# Design review: a minibinder for a Streptomyces MarR regulator

The target is a MarR-family transcriptional regulator from Streptomyces, possibly a single domain of it. The site is a mostly helical surface that mixes nonpolar and charged side chains.

Target sequence: MAVRPAVSLGDFSTLFALAGRSTRLRSERLLNDFGLHVGQQFFMRCLWEQDGSTVGDLARRVKVEAPTATQAVKRMEAAGMVRRTPDEQDARRSRVWLTPLGRRTWPLVTAALAELERDLLAPFTQPEREQFMSLLLRLYETSLPADGPGADGTGTGPDATGGSRAD

Starting binder, 80 residues: GLEELYQALKRIYGAVPSMTDEQLQATKEALTKQFDEVTAAGQKETDGARKRMQMKVLKQFIETLIRITPQQEEHKRARQ

Computed backbone of the complex, before any changes:
């Protein structure tokens, strides 16, 4: 006789919202320990992969609105993670560079995020983890362009809006 | 050890607002060097508890270094 897991916490939308919120709060606390706000890790990753991007390029690569990218860069600059220089081809634009502090910080952030993921997924077997990831991807793809699960869910993907205003 | 270093970093963190420009720059340079030394020493570490303590120390280095930049900028603005 197979033992079936108990259904807990109600229906899908309730469970998804609770799991999403709790994992997001863990990520927020982790990022704050490194002086980052949620969302800034995507800018750091982009600069790690290709330093010297313009603010407009970063907005396109992260798939956020231009004002959002500008504010994120301003906050990261105030924390000493990045610095801005005028673009040599167009001085009206700024290029963004990781500082030495930013370059030291990012590997620690990635290691910490990887550890958090391992902790969160530790109760799952490897096949369960693979299936879970596959099902989450399908859910994400199905939810586009429909309304997401809300502000505190995990349903707001980077490519939900498409296009860039940078031009 | 690492615990003593962690506590020393917390004291330095608290002292940042009272540091002069020279102290801020010297502290930044010293902490950066120590950060690199702790990072290098930990690359071979396999013990889970020691790895966790090492990460805790490295996080405190980052937090302390992050605090220095706004303080340096505040001093620049005060000079006008």

The binder rests its second and third helices against the target's F34, L101 and L108, with the charged D33 and R104 and a loop at G80 and M81 nearby. All structures and outcomes here are model predictions, untested in the laboratory. Each variant applies one or more swaps to the current lead, the best binder so far.

## M55F

The binder's M55, in helix 3, lies against the target's F34. Set against the starting design, the M55F variant has superior predicted binding and becomes the current lead.

F55 meets the target's L108 instead. Elsewhere, binder I62 picks up target R104, and binder I66 leaves target A79. The broad, rigid ring probably covers this nonpolar patch better than methionine.

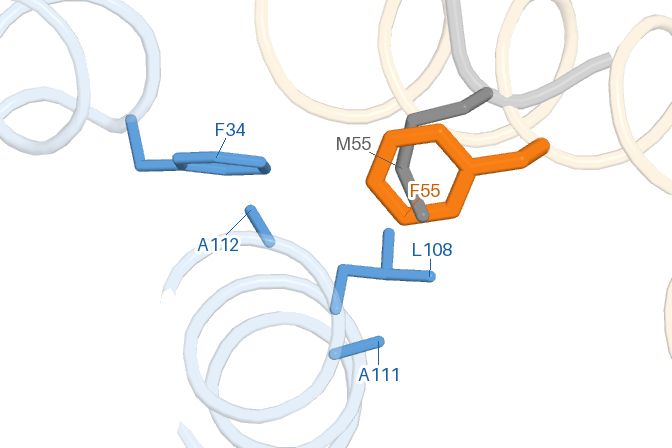
M55F, with the old side chain in gray, the new one in orange, and target F34, L108, A111 and A112 in blue. The close-ups each come from a single predicted structure, whose polar contacts are dashed; the text follows the consensus of the predictions, so the two can differ.

## F55L and L58V

Both of these helix 3 residues rest on the target's L108. I read the prediction for F55L with L58V as a large loss for binding, so neither is kept.

No reliable binding arrangement emerges. Two smaller side chains may leave a gap over the target's leucine, though their effects cannot be separated.

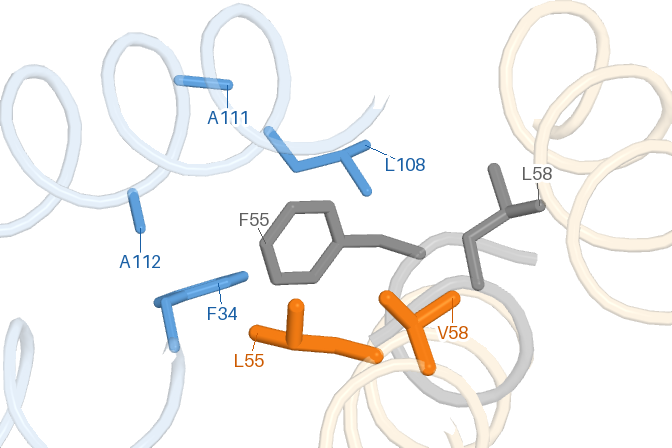
F55L and L58V beside target F34, L108, A111 and A112.

## E63P

The binder's E63, in helix 3, sits near another negative charge, the target's D33. E63P leaves predicted affinity greatly diminished, and the current lead stands.

The binder cannot be placed with confidence. Proline lacks the backbone hydrogen a helix needs, a cost that likely outweighs any relief of repulsion.

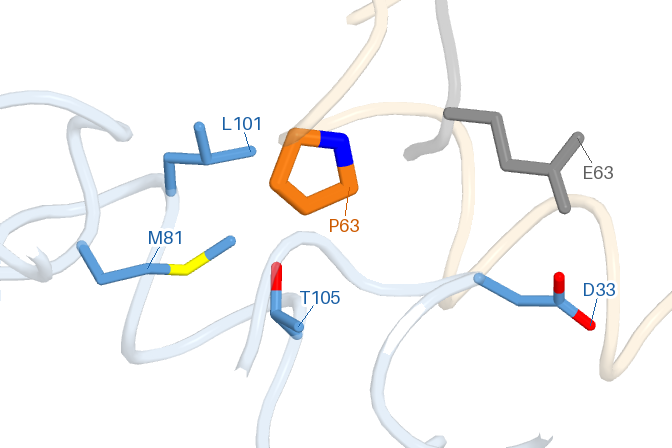
E63P overlaid on the earlier pose, with target D33, M81, L101 and T105.

## T32E

In helix 2, the binder's T32 only grazes the target's R104. Under T32E, modelled affinity goes up, and the swap is carried forward.

E32 lies along that arginine and forms a salt bridge with it. Glutamate plausibly supplies both the reach and the charge that threonine lacks.

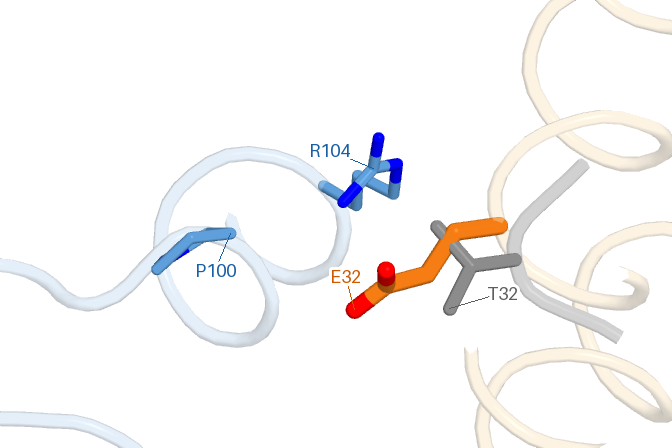
T32E beside target P100 and R104.

## L65Q

The binder's L65, in helix 3, leans on the target's L101. Computed binding after L65Q is much weaker, so leucine stays.

The complex is too uncertain to assign contacts. A polar amide is presumably a poor partner for the target's leucine, which offers no side-chain hydrogen bonds.

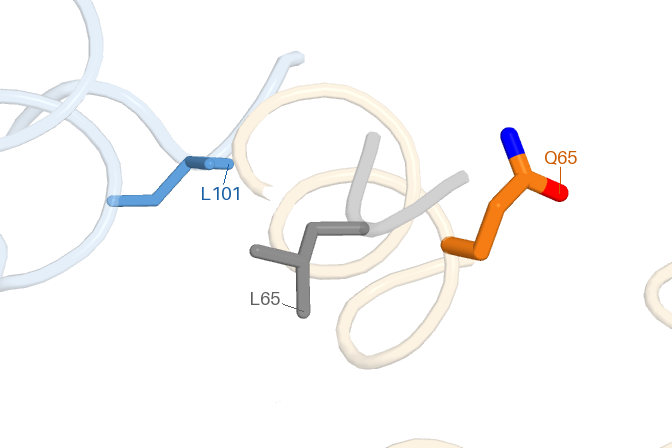
L65Q overlaid on the earlier pose, with target L101.

## F35I and L58E

F35, in binder helix 2, covers the target's R104 and L108, and binder L58 shares the latter contact. The modelled interface after F35I and L58E is far less stable, and both are dropped.

No dependable pose results. Burying a carboxylate against leucine is a likely penalty, but losing the aromatic ring could matter too.

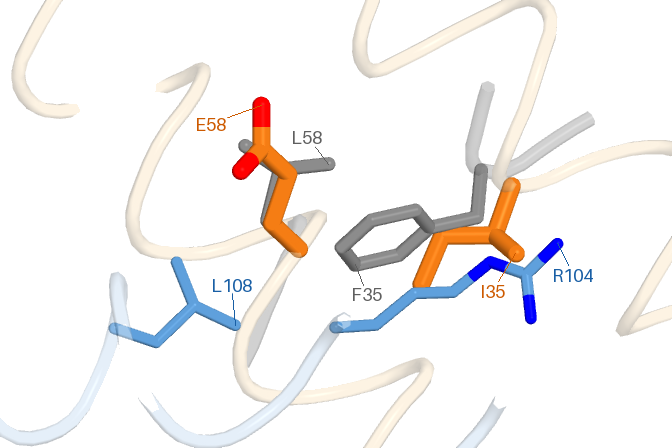
F35I and L58E beside target R104 and L108.

## L58F and K59R

Binder L58 touches the target's L108, while its neighbour K59 lies across target D33 and F34 and forms a salt bridge with D33. Against the current lead, the L58F and K59R variant has far inferior predicted binding and is set aside.

Its placement is unresolved. The ring may crowd a space suited to leucine, or arginine may fit poorly despite keeping the charge.

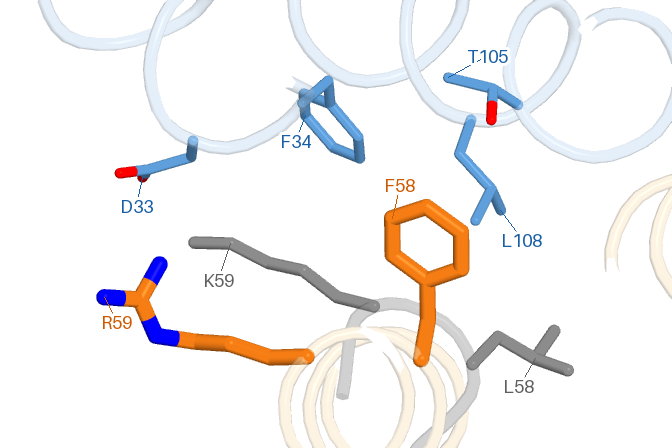
L58F and K59R overlaid on the earlier pose, with target D33, F34, T105 and L108.

## F35N

Here the binder's F35, which spans target R104 and L108, changes alone. As I see it, F35N is a large predicted loss for binding, so phenylalanine remains.

There is no trustworthy complex to inspect. Small, polar asparagine probably cannot replace the flat face that a ring presents to arginine.

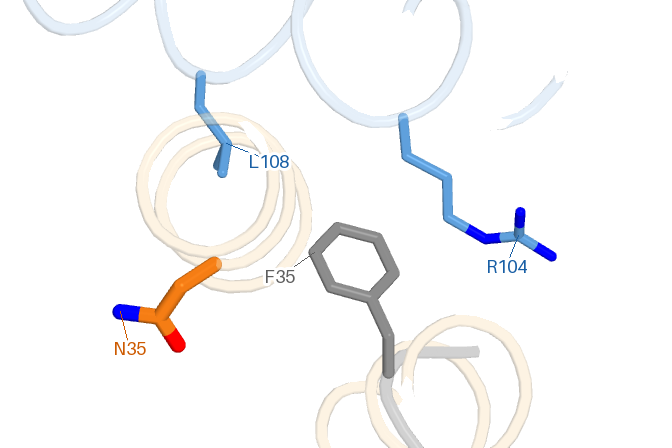
F35N overlaid on the earlier pose, with target R104 and L108.

## K59P

The binder's K59 pairs with the target's D33 and also touches its F34. With K59P, expected affinity is sharply diminished, and the current lead is unchanged.

The binder finds no convincing position. Proline removes the positive charge and may distort helix 3, and either could account for the result.

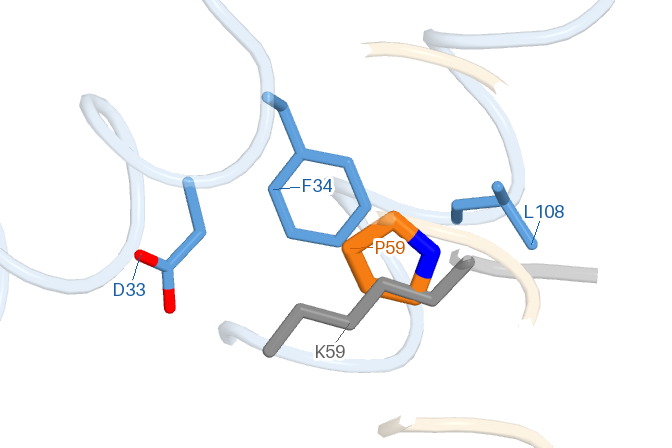
K59P beside target D33, F34 and L108.

## T69H

Farther along helix 3, the binder's T69 just brushes the target's A78 and G80. Under T69H, predicted affinity rises, giving a new lead.

H69 settles against target A79 and G80. The larger side chain seems to reach a surface that these small residues leave open.

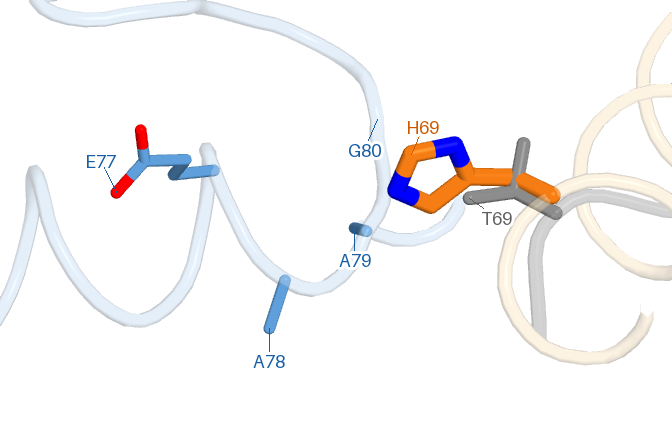
T69H beside target E77, A78, A79 and G80.

## T39F and P70K

Neither T39 in binder helix 2 nor P70 in helix 3 makes lasting contact with the target. Predicted binding after T39F and P70K is stronger, and both join the current lead.

F39 sits on the target's P107 and L108, while K70 skims its A78 and A79. Binder H69 also gains hydrogen bonds to the backbone of target E77 and G80. Added nonpolar contact and a more regular helix without proline are both plausible causes, and neither swap is tried alone.

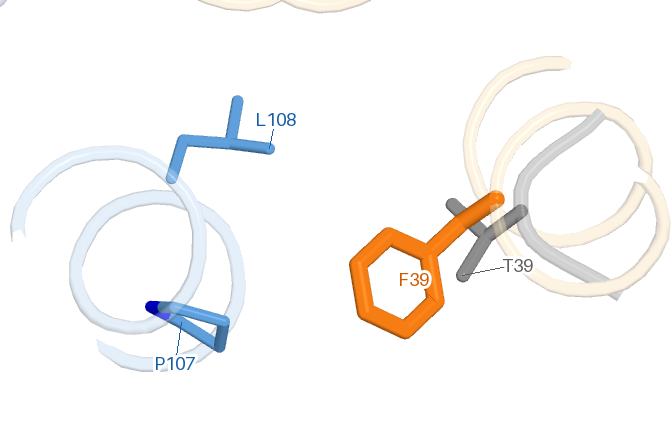
T39F beside target P107 and L108.

## E32D and F35D

Binder E32 forms a salt bridge with the target's R104, and binder F35 lies over target R104 and L108. After E32D and F35D, the interface is expected to be much less stable, so the pair is discarded.

The new contacts cannot be read reliably. Aspartate may fall short at position 32, and at 35 it would replace a ring with a charge beside the target's leucine.

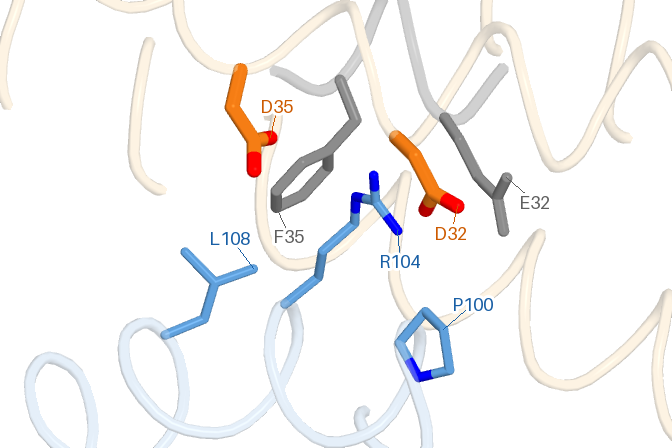
E32D and F35D overlaid on the earlier pose, with target P100, R104 and L108.

## D36E

The binder's D36, in helix 2, also forms a salt bridge with target R104. Compared with the current lead, the D36E variant has inferior computed binding, and aspartate is retained.

E36 keeps the bridge, so the contacts do not explain the decline. A longer side chain may cost more to hold in place.

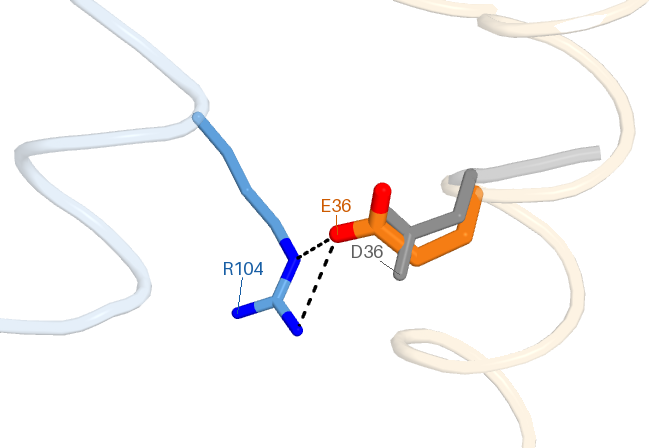
D36E beside target R104.

## H69L

Binder H69 hydrogen-bonds to the backbone of target E77 and G80 and rests against A79 and G80. I take H69L as a predicted loss for binding, and histidine stays.

L69 contacts the target's L101 instead, as does binder I66. That extra nonpolar contact apparently fails to repay the lost hydrogen bonds and fit against the loop.

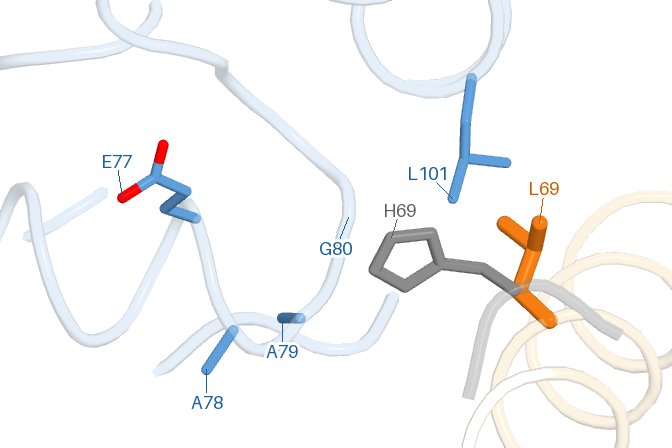
H69L beside target E77, A78, A79, G80 and L101.

## F35H and E63K

The binder's F35 contacts target R104 and L108, and its E63 lies near the like-charged target D33. With F35H and E63K, predicted affinity is roughly retained, and the current lead keeps its place.

H35 holds the contact with target R104 but loses L108, while K63 only just reaches target D33. Histidine's ring may be an adequate substitute, or relief of repulsion may offset a loss at position 35.

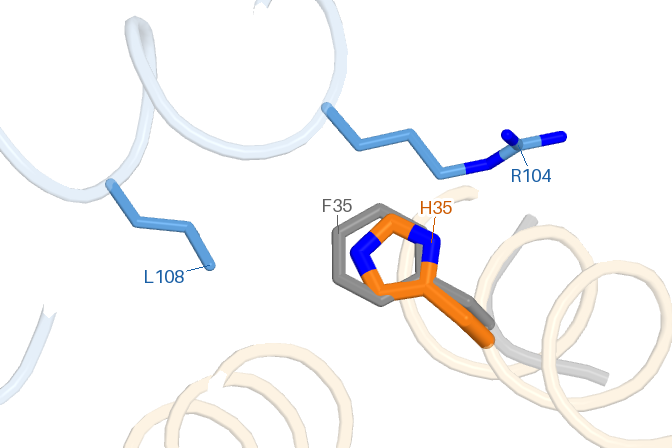
F35H beside target R104 and L108.

## D36W and F55V

Binder D36 pairs with the target's R104, and binder F55 now touches both target F34 and L108. Under D36W and F55V, modelled affinity falls steeply, and neither swap is adopted.

No credible complex is obtained. Tryptophan cannot form the salt bridge, and valine is probably too short to span the patch, so either may contribute.

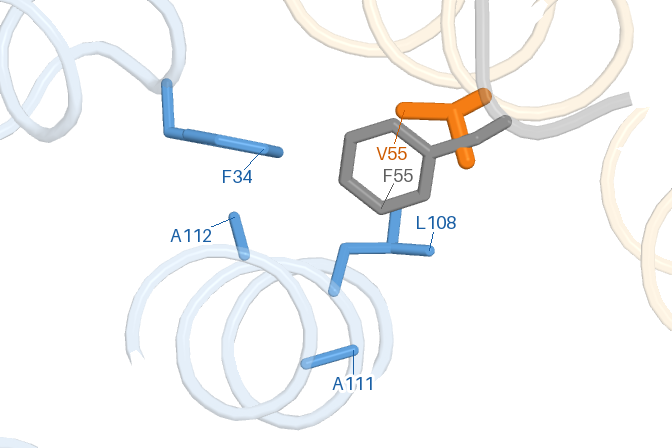
F55V beside target F34, L108, A111 and A112.

## T32E, T39F, M55F, T69H and P70K together

The best design overall carries these five swaps. Its predicted binding is far better than that of the start, and its interface is modelled with confidence.

Final binder: GLEELYQALKRIYGAVPSMTDEQLQATKEALEKQFDEVFAAGQKETDGARKRMQFKVLKQFIETLIRIHKQQEEHKRARQ

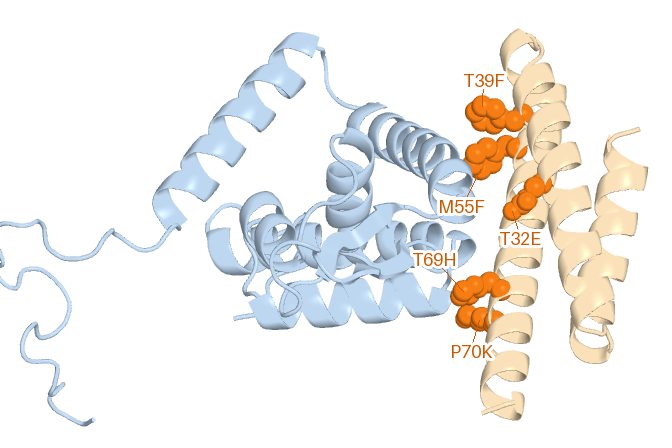
The whole final complex, with the target in pale blue, the binder in pale orange, and side chains that differ from the start as orange spheres.

## What this target wants

The predictions favor nonpolar cover around the target's L108, supplied by binder F35, F39, F55 and L58. Binder I62 and L65 extend it to target L101, and binder I66 to target M81, though positions 62 and 66 are never varied. Position 35 appears to need a ring, with histidine tolerated alongside E63K.

Around this core, they favor binder E32 and D36 facing target R104, binder K59 facing target D33, and histidine at binder position 69 to hydrogen-bond with the target's backbone at E77 and G80.

They argue against proline at binder positions 59 and 63, small polar residues at 35, glutamine at 65, glutamate at 36 and leucine at 69. Shrinking binder F55 or replacing L58 also looks risky, although that evidence comes only from paired swaps.